# A minibinder against a META domain-containing protein from Treponema phagedenis

The target was this META domain-containing protein: MKKYQCIMFSMVLIPLVLGSCRSTGQYTDSKVKKISSFETDFTQNIWLLAGYRSEQGFIPLEPEHGSFGKIKFESDGKFSATSGVNLGNGSWKKGKKVSENLYALSLGTIGVTRMAAENEISAKFDSDFFTLLGKTAYIQFEADGFKLLDEKQEQLLYFIFSQNNAIW

The starting binder had 85 residues: EEFNVDNPKSIKVFLAPSKWKNGKPAYEAVFIIKDENGRRKAVEILFSEKDLPKFKEVLKVKNKKEREKLAKKTLKLFLERSKKQ

Here is the predicted structure of the unmutated complex.
């Protein structure tokens, strides 16, 4: 009889995305048009998943059920990513420019932890996220982040700029 | 880059999965802000357990407009605290 919708906190071990914490006082990017690039901010930021491909279409990130993703690319050619359940690590290499703001991008084999998800929705998202990430062949930079595209240049994942702030 | 929260077209907030920092529980709130052109930005607030009730207060508000209003206020508060550290 009773129904409610709530977001439950997981007691699963917390995956960590190792990235640089941004210190306060960075005041670039107030300009009208900002396109991310390899040279400006690609390896300087943590990127938050804003949407992903599914059989039902492109799914925007919603604040429920652990549809949570982040990725950090390092200047040394490594990256780390998290689904909120598992942590994945691999390598990346910038490929050739294909067109304006579109480049080939190679990701190496992704080593993924084997943490248990809290529920079936989070487990499916975790699997889908790393499957999509593993299909990456191109990157298209956008005003608010970038899309990762498959070998047919069809959208897999969309990441947006994330400002990280710590309050302790 | 400091983000101005005075006039986003929309704002959403959720809590990310729990984290550990230096052997203690740590938490993350994610604010997704959308401008008039549909461009999005995430602002992540990493915080300790003492501030968890403030974020839970936002998430308990059922009316969307009131929740967004409280989310804007809460984000501004913690961004200002972040600058003073």
């Amino acid at each position: 009889m009773k129904k409610y919708q709530c977001i439950m906190f997981s007691m699963v071990l917390i995956p960590l995305v190792l990235g640089s914490c941004r210190s306060t006082g960075q005041y670039t990017d107030s300009k009208v048009k900002k396109i991310s690039s390899f040279e400006t901010d690609f390896t300087q930021n943590i990127w938050l998943l804003a949407g992903y491909r599914s059989e039902q279409g492109f799914i925007p990130l919603e604040p429920e059920h652990g549809s949570f993703g982040k990725i950090k690319f390092e200047s040394d050619g490594k990256f780390s990513a998290t689904s909120g359940v598992n942590l994945g690590n691999g390598s990346w290499k910038k490929g050739k420019k294909v067109s304006e703001n579109l480049y080939a991008l190679s990701l190496g084999t992704i080593g993924v932890t084997r943490m248990a998800a809290e529920n079936e929705i989070s487990a499916k998202f975790d699997s889908d996220f790393f499957t999509l990430l593993g299909k990456t062949a191109y990157i298209q930079f956008e005003a608010d982040g970038f899309k990762l595209l498959d070998e047919k240049q069809e959208q897999l994942l969309y990441f947006i700029f994330s400002q990280n702030n710590a309050i302790w | 880059e400091e983000f101005n929260v005075d006039n986003p077209k929309s704002i959403k907030v959720f809590l990310a999965p729990s984290k550990w920092k230096n052997g203690k529980p740590a938490y993350e709130a994610v604010f997704i802000i959308k401008d008039e052109n549909g461009r999005r930005k995430a602002v992540e607030i990493l915080f300790s357990e003492k501030d968890l009730p403030k974020f839970k207060e936002v998430l308990k508000v059922k009316n969307k407009k009131e929740r967004e209003k409280l989310a804007k206020k809460t984000l501004k508060l913690f961004l200002e605290r972040s600058k003073k550290q």

All structures and binding changes described here were computed, not observed in an experiment.

In the starting complex, the binder's third strand paired with the target's strand around Phe161 to Ile167, while its first strand lay over the target's Leu61, Pro63 and Phe68. Salt bridges reached the target's Glu62, Lys70 and Asp144. Each design was built on the best one so far, which we call the reference.

## The salt bridges and the paired strand

The first design was K12Y+E44I. The binder's Lys12 had formed a salt bridge with the target's Glu62. Its Glu44 had formed another with Lys70, hydrogen-bonded to Ser162 and made backbone bonds with Gln163 and Asn165. The predicted verdict was impaired binding. In a different pose, Tyr12 rested on the target's Pro63 and Glu64, and Ile44 paired with Ala166 and Ile167. Losing the charge pairs probably hurt, though we cannot divide the blame between the mutations.

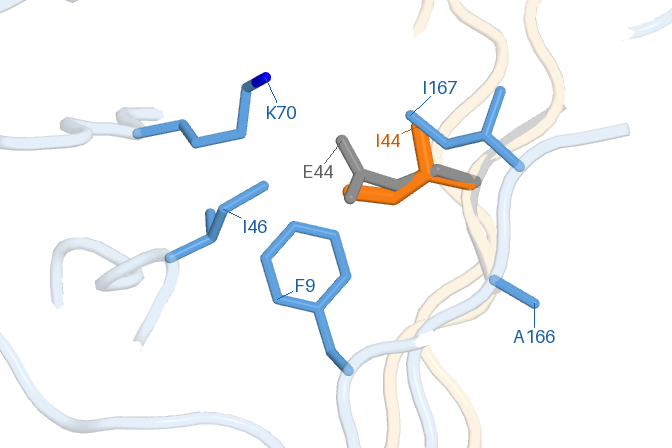
E44I with target residues including Lys70, Ala166 and Ile167; in close-ups, the old side chain is gray, the new one orange and the target blue. Only one of the repeated predictions is pictured each time, with dashes for its possible hydrogen bonds; the text follows the consensus of the predictions, so the two can differ.

R40K replaced an arginine that lay against the target's Ile160 and held Asp144 through a salt bridge and a backbone hydrogen bond. One would expect this variant to bind more weakly than the reference. Lys40 only grazed those two residues. The charge was unchanged, so arginine's reach and broad hydrogen-bonding head seemed to matter.

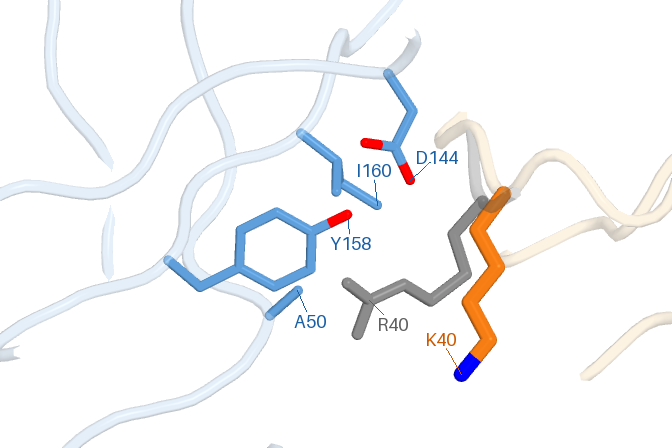
R40K with the target's Asp144, Tyr158 and Ile160.

F47L shrank a side chain that just brushed the target's Ile167 and Trp168. It produced about equivalent binding in the model. Leu47 had no lasting contact with the target, and there had apparently been little to lose. The starting design remained the reference.

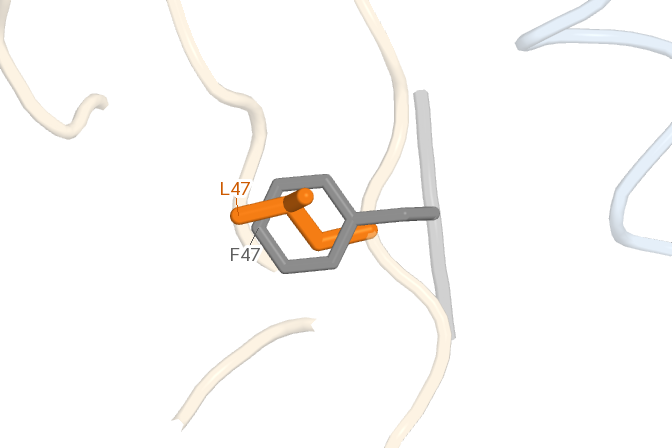
F47L, with no target residue near enough to be drawn.

E44A cut back the glutamate that engaged the target's Lys70 and Ser162. Predicted binding strength was far lower than for the reference. The complex could not be modelled with confidence. Alanine can still make backbone bonds, which suggested that the side chain's polar contacts were important.

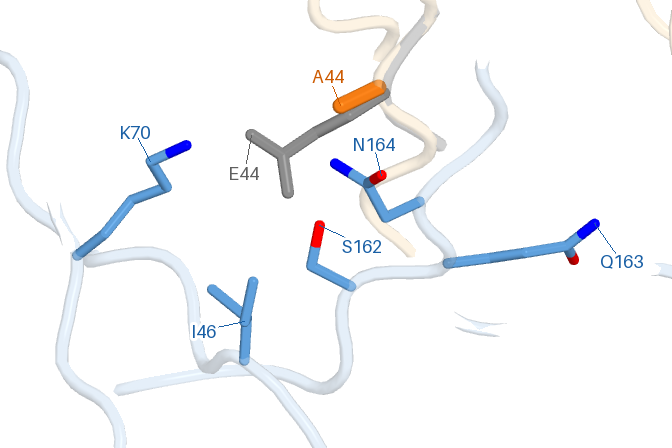
E44A with the target's Lys70, Ser162 and Gln163.

A42L enlarged an alanine that sat against the target's Leu48, Ile160 and Ser162 and made backbone bonds with Phe161 and Gln163. The variant was predicted to be a far worse binder. No reliable pose emerged, plausibly because leucine could not fit where the strands ran so close.

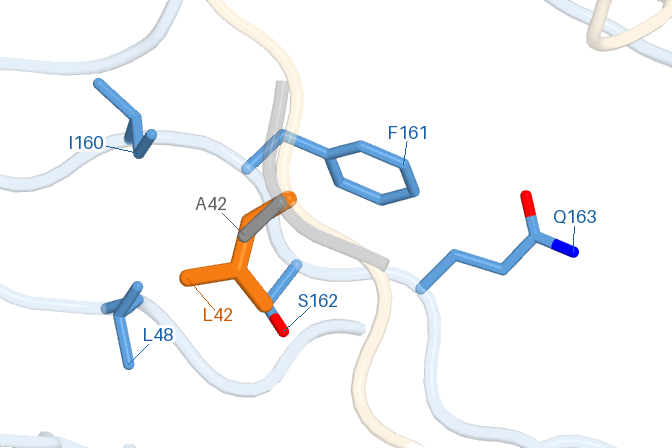
A42L with the target's Leu48, Ile160 and Ser162.

## The Phe68 patch and the middle of the strand

F14H changed the ring that covered the target's Leu61, Pro63 and Phe68. If this mutation were made, binding would be expected to suffer badly. The binder's placement became uncertain. Histidine is more polar than phenylalanine and probably suited this hydrophobic patch poorly.

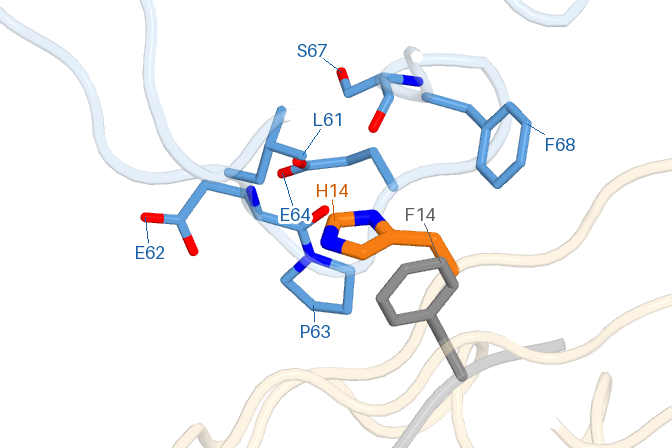
F14H with the target's Leu61, Pro63 and Phe68.

A42P altered the alanine whose backbone paired with the target's Phe161 and Gln163. The computed verdict was severe impairment, with no dependable pose. Proline lacks an amide hydrogen and bends strands, so it likely disrupted the pairing.

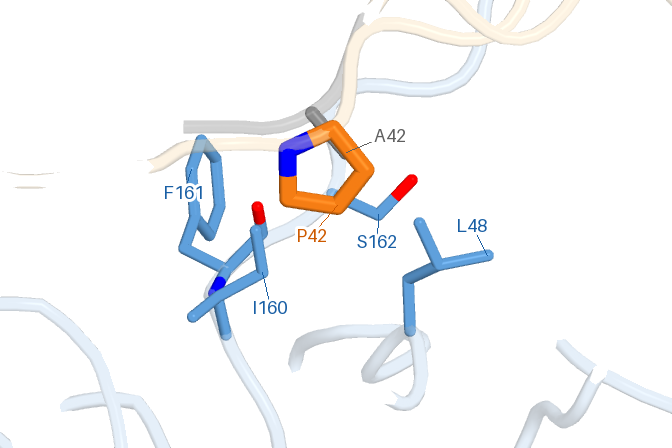
A42P with the target's Leu48, Ile160 and Phe161.

E44W put a large aromatic ring in place of the partner of the target's Lys70 and Ser162. One would expect much weaker binding than with the reference. The model found no convincing arrangement. Small, branched and aromatic replacements had now all appeared in poorer designs, pointing to the missing carboxylate more than to size.

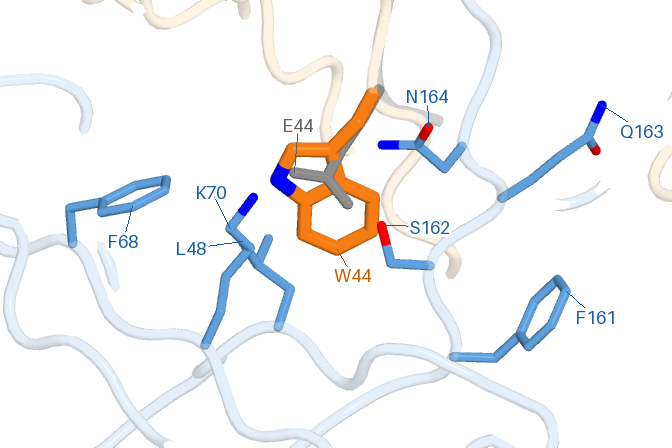
E44W with the target's Phe68, Lys70 and Ser162.

A16Q lengthened a residue that touched only the target's Phe68. It produced tighter predicted binding and became the reference. Gln16 reached Ser67 as well, and as the pose shifted, the binder's Trp20 settled against the target's Ala166 and Trp168. A longer polar side chain apparently suited this edge of the patch.

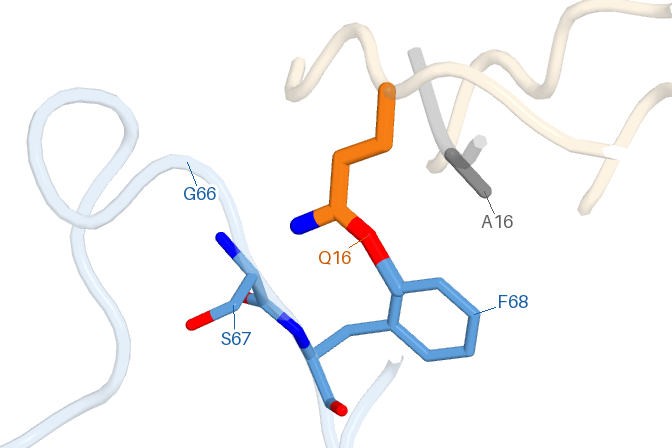
A16Q with the target's Gly66, Ser67 and Phe68.

## The helices and their neighbors at the interface

F55V+S82A changed both binder helices. Phe55 had no consistent target contact, and Ser82 skimmed the target's Asn165, Ala166 and Ile167. Computed binding strength was higher than for the reference, and both mutations were carried forward. Neither position gained contacts, but the binder's Ile45 now met the target's Asn165 and Ile167, and its Phe47 met Ile167. The effect may have been indirect, and neither mutation could be credited alone.

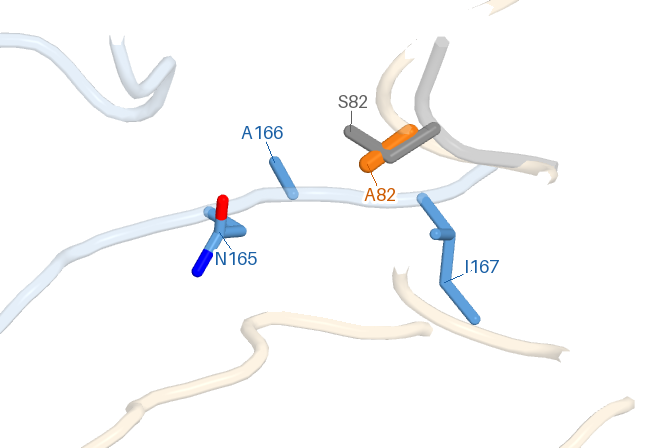
S82A with the target's Asn165, Ala166 and Ile167.

F14L replaced a ring that, in this reference, rested on the target's Pro63 and Phe68. The variant was a worse binder in the prediction. Leu14 kept both contacts, while the binder's Lys41 stopped packing against the target's Gln163. The local contacts did not explain the decline.

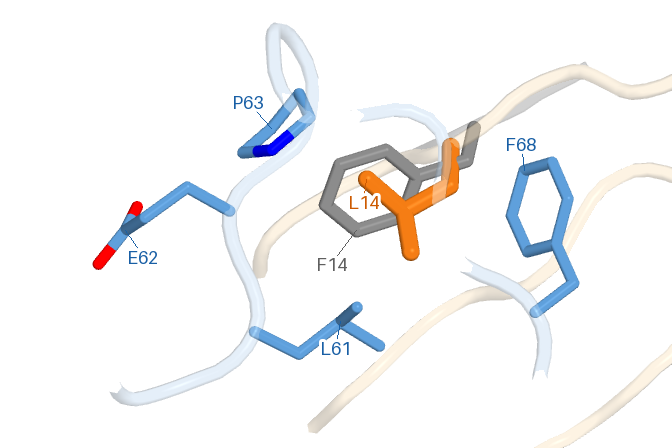
F14L with the target's Leu61, Pro63 and Phe68.

R40M removed the charge from the residue that gripped the target's Asp144 and lay on Ile160. Were it introduced, binding would be expected to weaken. Met40 packed against the target's Ala50 and Ile160 but let go of Asp144. As with lysine, losing that grip was the likely cost.

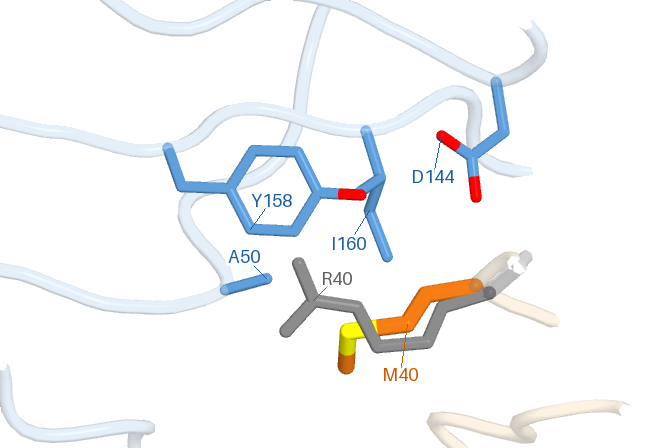
R40M with the target's Ala50, Asp144 and Ile160.

## The loops and the face of the sheet

N4D+S48P changed two binder loop residues. Asn4 had faint contact with the target's Ser30, and Ser48 with Ile167. The predicted verdict was essentially no change, so the reference stayed. Asp4 made no steady contact. Pro48 lay against the target's Ile167 and Trp168, but the binder's Trp20 left Ala166, so gains and losses may have cancelled.

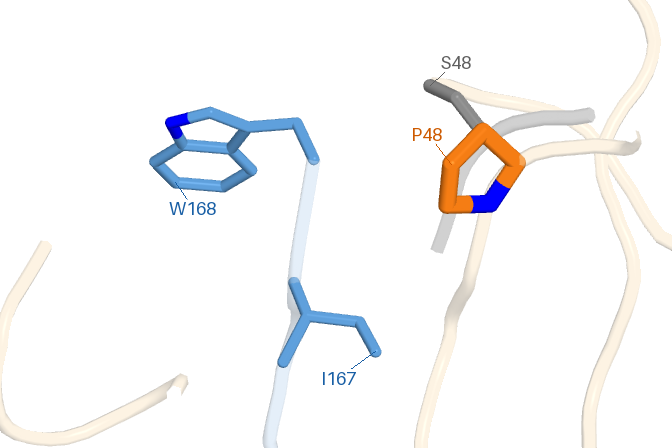
S48P with the target's Ile167 and Trp168.

N4D+V30A combined the same mutation near the target's Ser30 with the trimming of a valine that touched Phe68. One would expect this variant to bind more tightly, and it became the reference. Ala30 still touched Phe68, and Asp4 again had no stable partner. The binder's Phe14, Gln16 and Ile32 gained contacts with the target's Leu61, Phe68 and Leu48, respectively. The smaller residue may have let the sheet settle closer, although V30A was never tested alone.

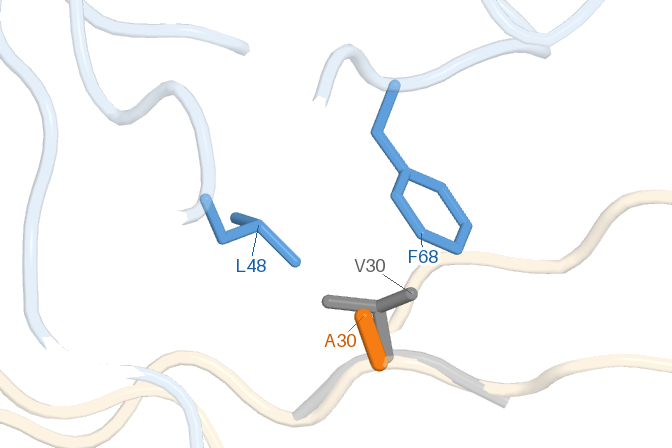
V30A with the target's Leu48 and Phe68.

I32P+A82S changed an isoleucine lying on the target's Leu48 and Ile160, and an alanine at the fringe of Asn165 to Ile167. It produced far looser predicted binding, with no trustworthy pose. Earlier designs had docked with Ser82, so proline in the binder's second strand was the likelier cause.

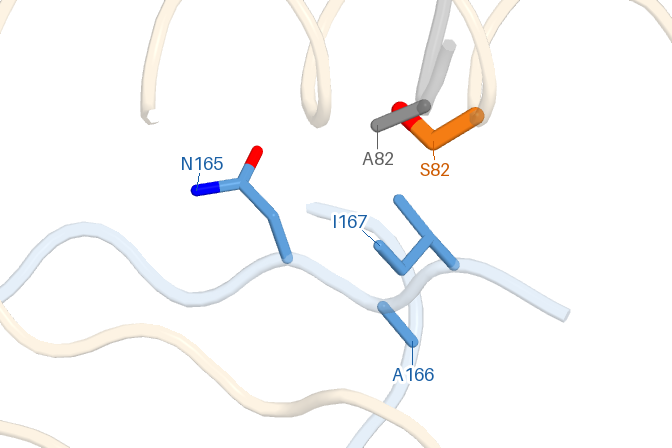
A82S with the target's Asn165, Ala166 and Ile167.

F14L was then made in the current reference, where the ring touched the target's Leu61, Glu62, Pro63 and Phe68. Modelled binding strength was higher than for the reference, and the mutation was kept. Leu14 retained these contacts, and the binder's Leu59 came to rest on Pro63. The same mutation had hurt before N4D+V30A, so its value seemed to depend on the surrounding residues and the pose.

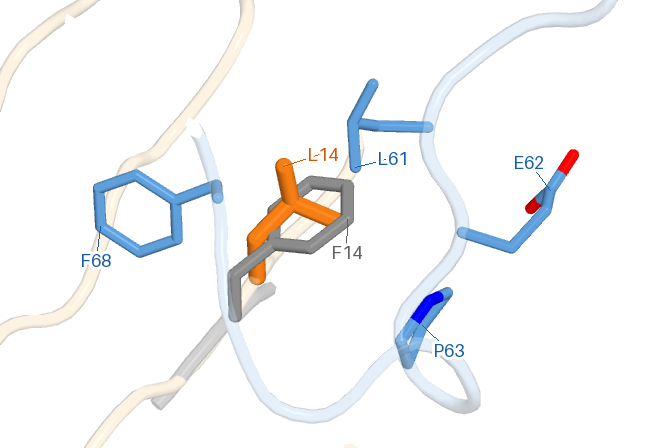
F14L with the target's Leu61, Glu62, Pro63 and Phe68.

## What this target wants from a binder

The best design carried N4D+F14L+A16Q+V30A+F55V+S82A: EEFDVDNPKSIKVLLQPSKWKNGKPAYEAAFIIKDENGRRKAVEILFSEKDLPKVKEVLKVKNKKEREKLAKKTLKLFLERAKKQ

It was predicted to bind far better than the starting design, with a confidently modelled interface.

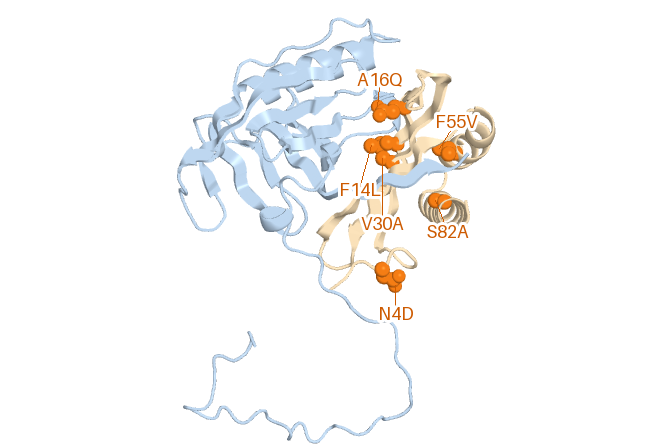
The final complex, with the target pale blue, the binder pale orange and the side chains that differ from the start as orange spheres.

Above all, the predictions favored a binder strand paired with the target's Phe161 to Ile167, through the backbone of binder positions 42, 44 and 46. Along that strand they favored arginine at 40 for the target's Asp144, a small alanine at 42 against Leu48 and Ile160, and glutamate at 44 for Lys70 and Ser162. The binder's Lys12 and Glu28 also kept their salt bridges to the target's Glu62 and Lys70, though neither was tested alone.

Over the target's Pro63 and Phe68, the predictions favored a hydrophobic residue at binder position 14, with leucine ahead of phenylalanine only once Asp4 and Ala30 were present. They also favored glutamine at 16, which in the final model hydrogen-bonded to the backbone of Phe68. The binder's Ile45, Phe47 and Phe78 supplied hydrophobic packing around the target's Ile167.

The predictions disfavored proline in the binder's interface strands, bulk at 42, histidine at 14, and any replacement tried for Arg40 or Glu44, even one that kept the charge.